User: The target is 8-oxo-dGTP diphosphatase from an Oceanospirillaceae bacterium.

Target sequence: MTNQRVEVVAAIVVDSEQRILMAQRADWQHQGGKWEFPGGKTEAHETHLQALARELQEEVDLCIDTQACELFQAVHHDYSDKHVSLYFYLVKQFSGVAKGLEGQPLEWVDAQTLSEMVIPEANRPIAEALLAAWPAHQITDQITD

Starting antibody Fv, with heavy and light chains each numbered sequentially: VH: QVQLQESGPGLVKPSETLSLTCTVSGFSIKDYYNHWVRQAPGKGLEWLGVISGKGDTNYNTPFTSRLTISVDTSKNQFSLKLSSVTAADTAVYYCARQEGSTLDHWGQGTLVTVSS VL: EIVLTQSPDFQSVTPKEKVTITCRASQSVGYGLHWYQQKPDQSPKLLIKNAKTLESGIPSRFSGSGSGTDFTLTINSLEAEDAATYYCQQSQYQPWTFGQGTKLEIK

Structure prediction before any mutation:
């Protein structure tokens, strides 16, 4: 086996106002200043949801309900030295107040704002899918009980 | 309470290096991006650059060869050095903290005059 | 670099009037446009973030609107303490840029 397999989990954290949590990158030479979904590489012996819970707690100080998480989309990339798979999960239930624990700025944005935000090009298809499925079709069924 | 305070010499000779320090309190500098912005007398605001808590920087294009921004997390400070100054660098210099996409807290500013 | 052009450069206004200041970006900045107030001999103060969101502690007579390239700051019923210079600023792309400023004076 000549190529390493890398799995990355990322969170599409959705609050009660249908806003999505974005974090700003610091490495300006390598996509710095761009906004991304919180997440990171899986570690040995972790499931995707274990990795997601760990990353959100470590990066943004959120405790998520992993049983409520749903896979939104997976993206796969083949490079000369590795295969990278990114798994984007919807996170609708969580506790805590988001804070960039590594110093990164955070923003809660609606889907229209996300569609115009400067993000890594590899994440553009996810933003477009969110606009088509979530923010653009906003579920307006109000539960009044 | 969140505070930022600029300090440094108010007079710098042409061709020398302008050096300023921003001391922050009420937050840890490693947890925020911080910026330098200046304002020439009677003029508008000019963004100079940004630094992360880890020391990653980005500078406004005209300043890339002359500007250095650095951070000292142990002192809760970040600094600016601008080399080869001219009278055009005379300005009030502000440090400011980034929250989200905005500069939510600013220092009071310090006037630096470049004169012989 | 994104150029922000404010209009007007200067306006002399009577208290209680509605004031409108515009900011036009040379290319789209989405909602990444913010407004600051600067009074004489003071540092800038954040008023409006992300085009329309009022910063905590800012009076409700201030409001913002727009997206993309055309943005508006509105002061609905001007007060004497609102005499200041107002700047728009975009954060969508680095380098961050400011408008040239709009100075408001009270008659």
């Amino acid at each position: 086996m000549t190529n390493q397999r890398v799995e990355v989990v990322a969170a599409i954290v959705v609050d009660s106002e249908q806003r999505i949590l974005m974090a700003q990158r610091a490495d300006w030479q390598h996509q710095g200043g761009k906004w991304e979904f919180p997440g990171g590489k899986t570690e040995a012996h972790e499931t995707h949801l274990q990795a997601l819970a760990r990353e959100l707690q470590e990066e943004v100080d959120l405790c998520i309900d992993t049983q409520a998480c749903e896979l939104f989309q997976a993206v796969h990339h083949d490079y000369s030295d590795k295969h990278v798979s990114l798994y984007f999960y919807l996170v609708k239930q969580f506790s805590g107040v988001a804070k960039g624990l590594e110093g990164q700025p955070l923003e809660w944005v609606d889907a229209q704002t996300l569609s115009e935000m400067v993000i890594p090009e590899a994440n553009r298809p996810i933003a477009e899918a969110l606009l088509a499925a979530w923010p653009a079709h906003q579920i307006t069924d109000q539960i009044t009980d | 309470q969140v505070q930022l305070q600029e300090s440094g010499p108010g007079l710098v000779k042409p061709s020398e290096t302008l050096s300023l320090t921003c001391t922050v309190s009420g937050f840890s500098i490693k947890d925020y991006y911080n910026h330098w912005v200046r304002q020439a007398p009677g003029k508008g605001l000019e963004w100079l650059g940004v630094i992360s808590g880890k020391g990653d920087t980005n500078y406004n294009t005209p300043f890339t060869s002359r500007l250095t921004i650095s951070v000292d997390t142990s002192k809760n400070q970040f600094s600016l050095k601008l080399s080869s100054v001219t009278a055009a660098d005379t300005a009030v210099y502000y440090c400011a903290r980034q929250e989200g996409s905005t500069l939510d807290h600013w220092g009071q500013g310090t006037l630096v005059t470049v004169s012989s | 670099e994104i150029v922000l052009t404010q209009s007007p450069d200067f306006q002399s206004v009577t208290p209680k009037e509605k004031v409108t200041i515009t900011c036009r970006a040379s290319q789209s900045v989405g909602y990444g446009l913010h407004w600051y107030q600067q009074k004489p001999d003071q540092s800038p103060k954040l008023l409006i973030k992300n085009a329309k969101t009022l910063e905590s502690g800012i009076p409700s007579r201030f409001s913002g609107s727009g997206s993309g390239t055309d943005f508006t700051l509105t002061i609905n019923s001007l007060e004497a303490e609102d005499a200041a210079t107002y700047y728009c600023q975009q954060s969508q792309y680095q380098p961050w840029t400011f408008g040239q400023g709009t100075k408001l004076e009270i008659k």

Every structure and binding outcome here is a prediction, with no measurement behind it.

What's the likely effect of heavy S101K?

Expert: Likely a large loss in binding. Heavy S101, in CDR-H3, hydrogen bonds to target E107 through both its backbone and its side chain. Lysine might seem a natural partner for a glutamate, but this candidate cannot be placed reliably on the target. The long side chain probably does not fit where a short hydroxyl already reaches.

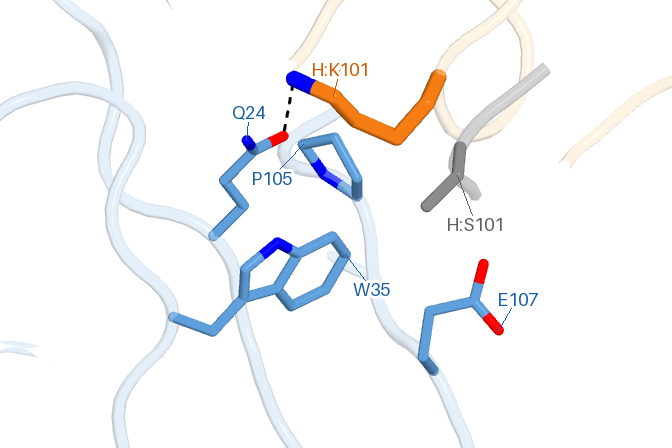
Heavy S101K, with the old side chain in gray, the new one in orange, and target Q24, W35, P105 and E107 in blue. Here and below, any dashes link polar atoms that lie close in one sampled model; the text follows the consensus of the predictions, so the two can differ.

User: Sort heavy G100W into one of three bins: stronger binder, weaker binder, or no change.

Expert: Weaker binder, by a wide predicted margin. Heavy G100, also in CDR-H3, lies lightly against target P105, L106 and E107. With tryptophan, no dependable binding arrangement emerges. Glycine lets a backbone come very close to another surface, and a bulky ring may block that approach.

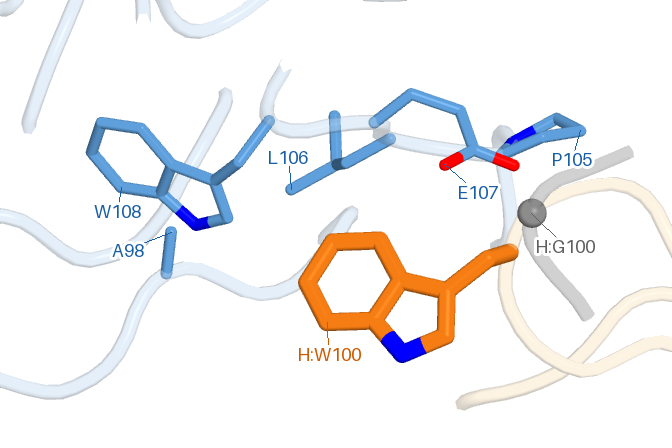
Heavy G100W beside target A98, P105, L106, E107 and W108.

User: Is heavy Y33A tolerated without loss of affinity?

Expert: No, predicted affinity falls sharply. Heavy Y33 in CDR-H1 rests against target A26, W28, G103, Q104 and P105, bridging two loops. Alanine leaves only a methyl group to cover that surface, which probably explains why the modelled complex becomes uncertain.

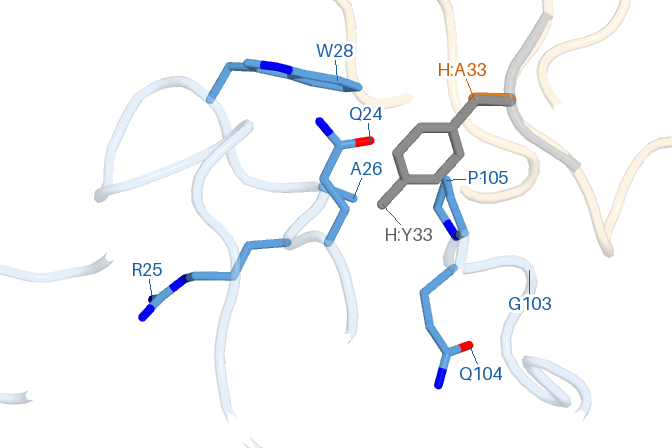
Heavy Y33A laid onto the earlier design's pose, with target residues including A26, W28, G103, Q104 and P105.

User: Does the antibody bind the target better with light Q92M?

Expert: No, it is predicted to bind far worse. Light Q92 in CDR-L3 sits against target V118. Methionine would seem to suit a valine, yet the candidate has no trustworthy placement. The polar amide of glutamine may matter, though the V118 contact alone does not explain the loss.

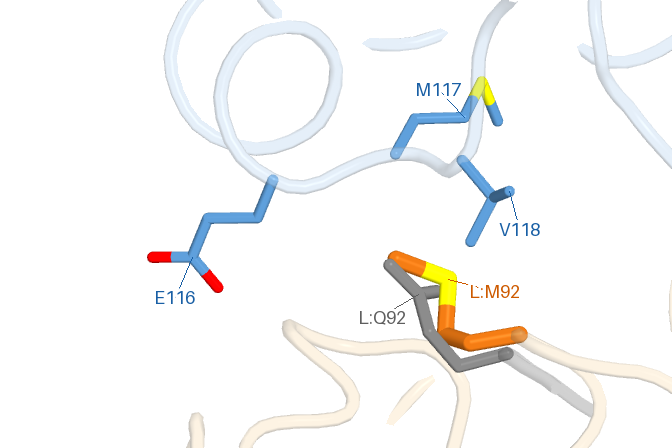
Light Q92M near target E116, M117 and V118.

User: Is the light Y93T candidate a stronger binder than the best design so far, which is still the starting one?

Expert: Yes, it is predicted to be stronger, and light Y93T is carried forward. This CDR-L3 position makes little contact either way: tyrosine grazes target V118, and threonine grazes target D27.

The larger changes lie elsewhere. Heavy S52 now meets target W28, heavy K54 meets target E102, and light Q92 hydrogen bonds to the backbone of target G33, while heavy N58 leaves target W28. The smaller residue may help by letting the surrounding loops settle differently.

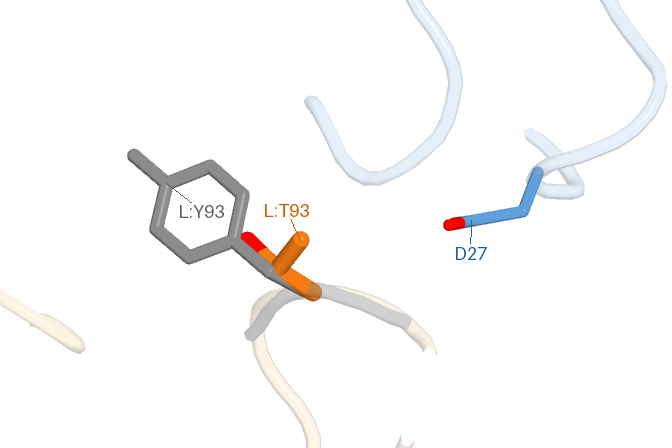
Light Y93T near target D27, with the old binder laid onto the new pose.

User: Should heavy G100D be avoided?

Expert: Yes, predicted binding drops steeply. The glycine still skims target P105, L106 and E107, whereas aspartate yields no reliable complex. Repulsion from target E107 could contribute, but uncharged tryptophan fares badly here too, so lack of room is the simpler inference.

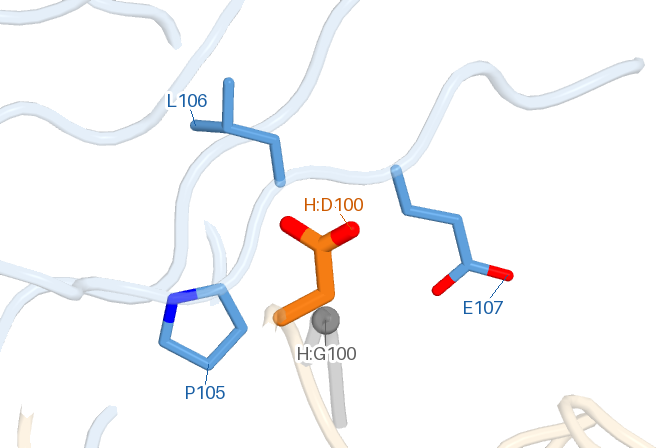
Heavy G100D beside target P105, L106 and E107.

User: What's the likely effect of heavy S101F?

Expert: Likely a major loss in binding. In the best design so far, heavy S101 only brushes target Q24, W35, P105 and E107. Phenylalanine could in principle stack on target W35, but the antibody no longer docks convincingly. Sparse contact does not necessarily mean there is space for a ring.

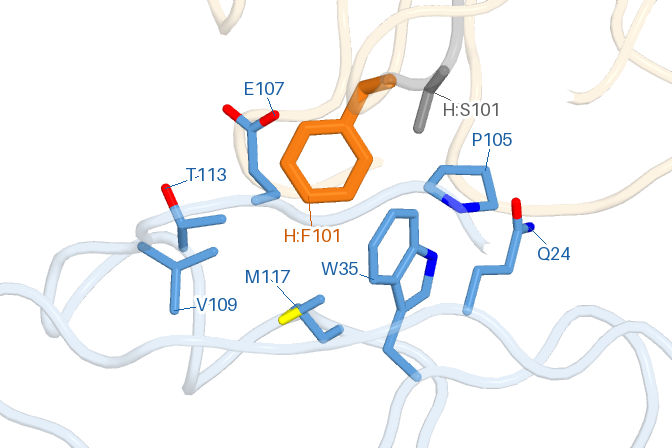
Heavy S101F with target Q24, W35, P105, E107, V109, T113 and M117.

User: Which bin does light Y31T belong in: stronger, weaker, or no change?

Expert: No change in predicted binding, so the tyrosine stays. Light Y31 in CDR-L1 lies along a target helix, touching Q112, T113 and E116 and hydrogen bonding to Q112. Threonine keeps only the contact with target E116. That suggests the ring's additional contacts bring little net benefit.

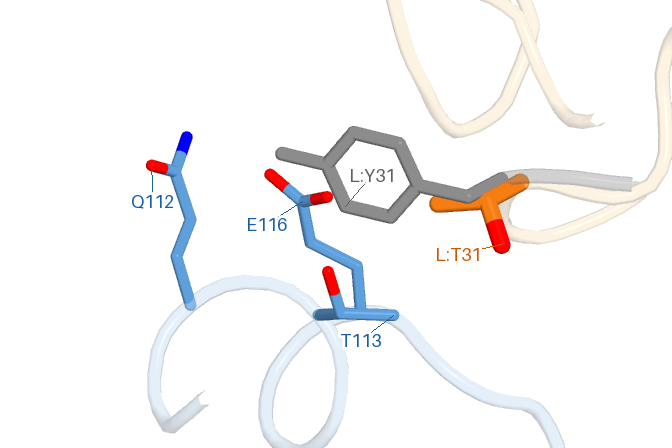
Light Y31T beside target Q112, T113 and E116.

User: Is heavy S101Y tolerated without loss of affinity?

Expert: No, much of the predicted affinity is lost. Serine's glancing contacts around target E107 give way to an uncertain complex. Tyrosine has a hydroxyl too, but carries it at the far end of a ring, so it probably cannot stand in for serine.

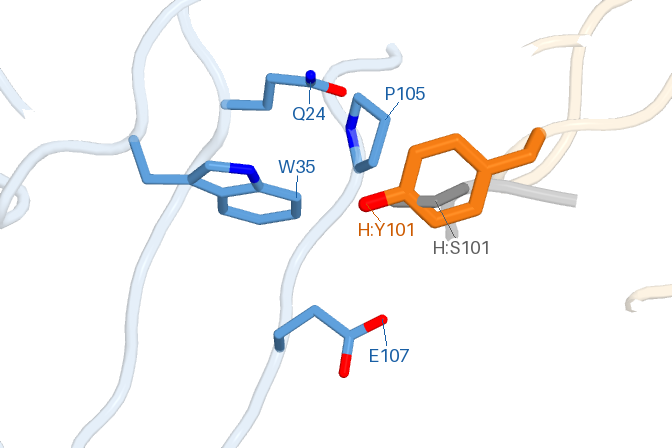
Heavy S101Y among target Q24, W35, P105 and E107.

User: Does the antibody bind better with heavy S101W?

Expert: No, computed binding is far worse. Serine fits beside target Q24, W35, P105 and E107, while tryptophan leaves the antibody without a credible position. Lysine, phenylalanine, tyrosine and tryptophan differ in charge and polarity but are all much larger than serine, which points to size as the shared problem.

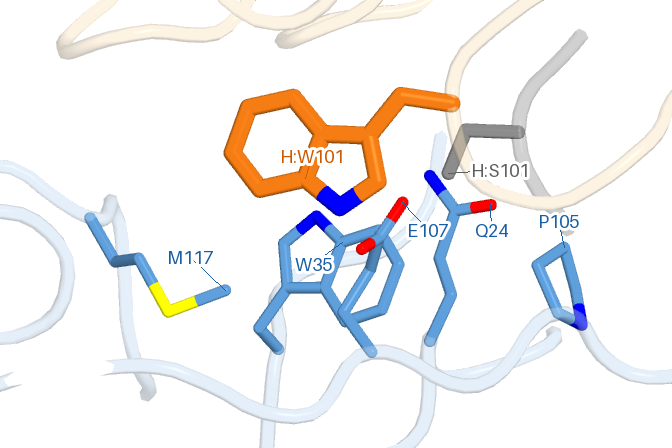
Heavy S101W among target Q24, W35, P105, E107 and M117.

User: Is the heavy Y33W candidate a stronger binder than the best design so far?

Expert: Yes, it is modelled as stronger, and heavy Y33W is kept alongside light Y93T. Just before this edit, the tyrosine touches target W28, G103 and Q104. Tryptophan spreads across target Q24, R25, A26, W28 and P105, and the antibody shifts on the target.

Heavy V50 and N58 come against target W28, and heavy D31 reaches target K99. Heavy K54 gives up its contact and salt bridge with target E102, and light S67 leaves target E116. The broader ring and the added packing around target W28 appear to outweigh those losses.

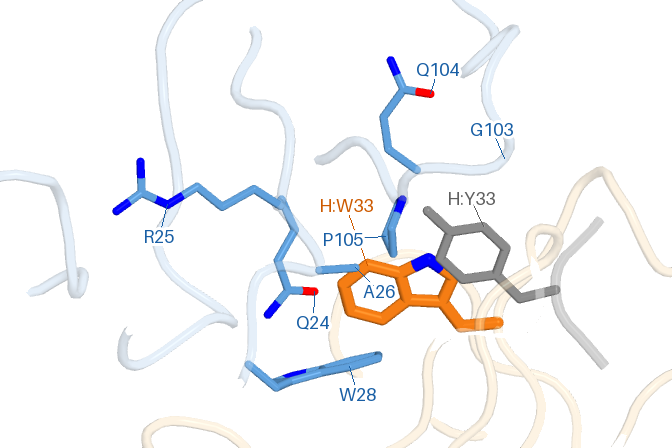
Heavy Y33W with target Q24, R25, A26, W28, G103, Q104 and P105.

User: Should light Q94Y be avoided?

Expert: Not necessarily; it is predicted to be neutral in this design, and it is not carried forward. Light Q94 in CDR-L3 rests on target W28 and hydrogen bonds to it. Tyrosine keeps the packing but bonds to target Q24 instead, which looks like an even trade.

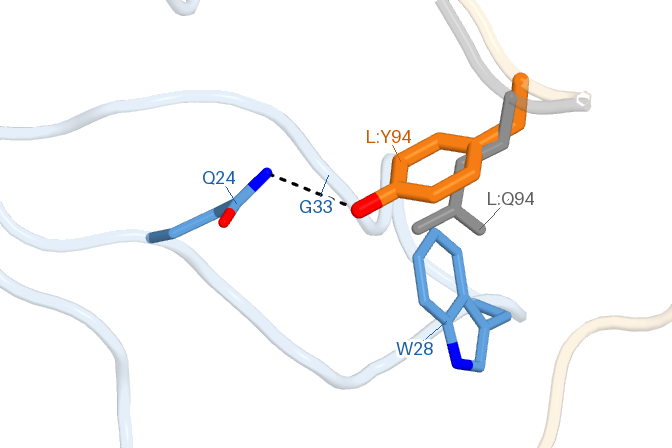
Light Q94Y near target Q24, W28 and G33.

User: What's the likely effect of heavy S52T?

Expert: Likely a gain in binding, and the edit joins heavy Y33W and light Y93T. Heavy S52 in CDR-H2 makes only faint contact with target A26 at this stage. Threonine keeps the hydroxyl, adds a methyl group and lies against target W28.

The heavy T57 backbone also gains a hydrogen bond to target W28, while light K52 bonds to target Q112 and light T93 to target Q31. Heavy D31 loses target K99. A closer fit against the target's tryptophan may help seat both chains.

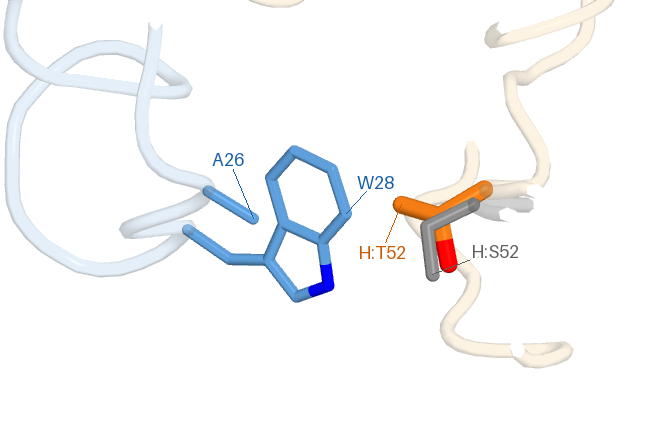
Heavy S52T beside target A26 and W28.

User: How would you sort heavy G100L: stronger binder, weaker binder, or no change?

Expert: A much weaker binder, according to the prediction. Heavy G100 now forms a backbone-to-backbone hydrogen bond with target L106, and with leucine no well-defined complex remains. Aromatic, acidic and aliphatic replacements all fare badly, consistent with a backbone that needs glycine's small size or flexibility to approach this strand.

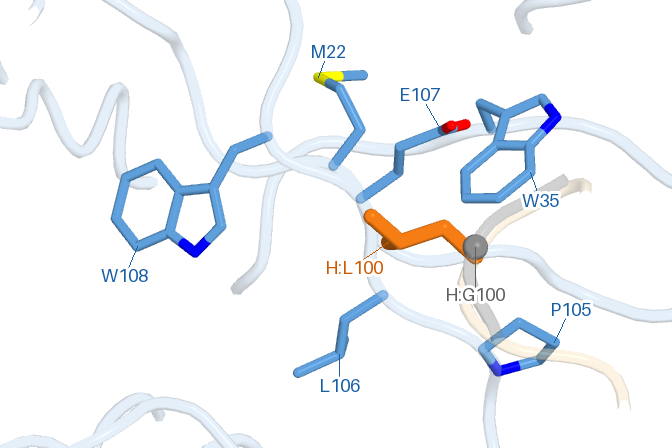
Heavy G100L laid onto the earlier design's pose, with target M22, W35, P105, L106, E107 and W108.

User: Is heavy W33F tolerated without loss of affinity?

Expert: No, predicted affinity declines. Phenylalanine retains contact with target A26, W28 and P105 but no longer reaches target Q24 and R25. It also lacks tryptophan's ring NH, and the hydrogen bond to the backbone of target G103 disappears. Ring area and hydrogen bonding may both matter, and this edit does not separate them.

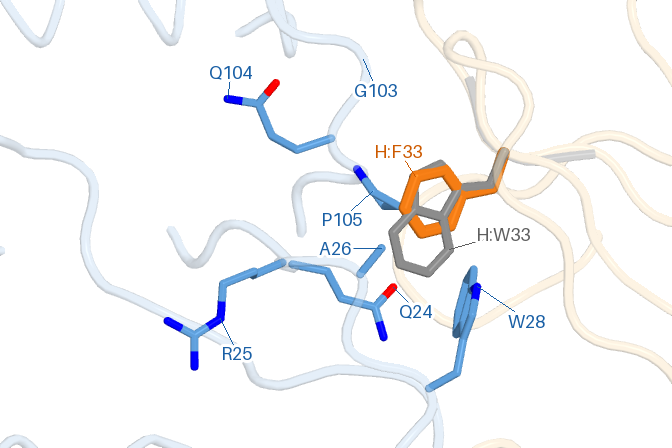
Heavy W33F with target Q24, R25, A26, W28, G103, Q104 and P105.

User: With heavy S52T in place, does the antibody bind better with light Q94Y?

Expert: No, it is now expected to bind worse, so glutamine stays. Both residues lie against target W28 and G32, but the tyrosine candidate loses this position's backbone-to-backbone hydrogen bond with target Q31.

Heavy T52 also comes off target W28, and the hydrogen bonds from heavy T57 to target W28 and from light T93 to target Q31 vanish, although heavy D31 regains target K99. The edit seems to undo much of what heavy S52T brings, which would explain why it is neutral without that threonine and costly with it.

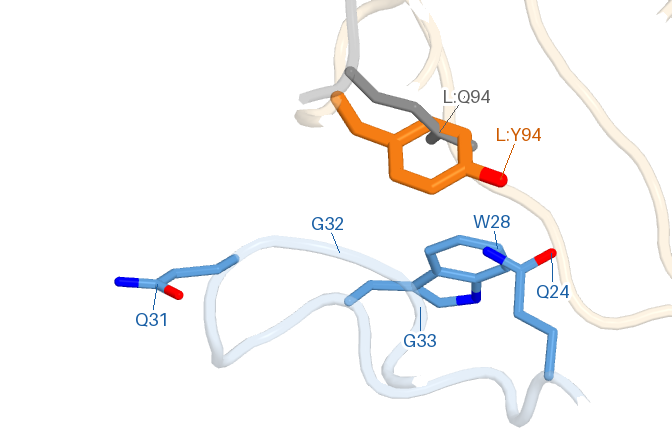
Light Q94Y with target Q24, W28, Q31, G32 and G33.

User: Which design is best overall?

Expert: The one with heavy Y33W/S52T and light Y93T. It is predicted to bind far better than the starting design, and its interface is modelled with confidence.

Final sequence: VH: QVQLQESGPGLVKPSETLSLTCTVSGFSIKDYWNHWVRQAPGKGLEWLGVITGKGDTNYNTPFTSRLTISVDTSKNQFSLKLSSVTAADTAVYYCARQEGSTLDHWGQGTLVTVSS VL: EIVLTQSPDFQSVTPKEKVTITCRASQSVGYGLHWYQQKPDQSPKLLIKNAKTLESGIPSRFSGSGSGTDFTLTINSLEAEDAATYYCQQSQTQPWTFGQGTKLEIK

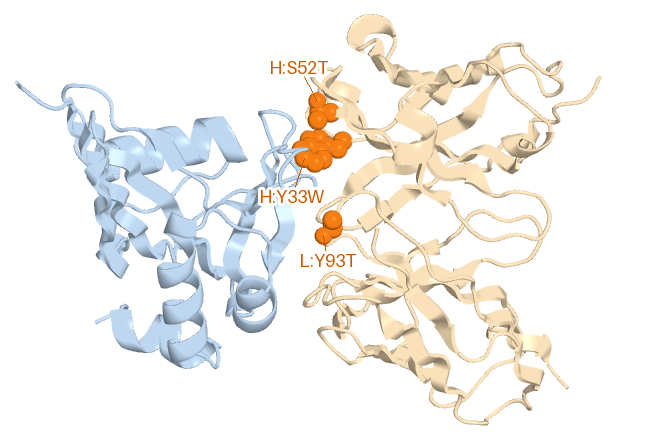
The whole final complex, with the target in pale blue, the antibody in pale orange, and the side chains of heavy Y33W/S52T and light Y93T as orange spheres.

User: What does this target want from a binder?

Expert: The predictions favor surrounding target W28, here with heavy W33, V50, T52, T57 and N58 and light Q94. Heavy position 33 does best with a broad aromatic that can donate a hydrogen bond: tryptophan beats tyrosine and phenylalanine, and alanine is very costly. Threonine is preferred over serine at heavy position 52, and once it is present, glutamine is preferred over tyrosine at light position 94.

Against the target strand at L106 and E107, they favor very small residues: heavy G100 for a close backbone approach and heavy S101 for its short hydrogen-bonding side chain. Along the light chain, they favor glutamine over methionine at position 92, where it finally touches target V118 and bonds to the backbone of target E116, and a compact threonine at position 93, by target Q31. Light Y31, N50 and K52 cover the target region around D110, Q112 and T113, though the ring of light Y31 appears dispensable in the design where it is replaced.

Above all, the predictions argue against adding bulk at heavy G100 or S101, removing the ring at heavy position 33, and swapping light Q92 for methionine.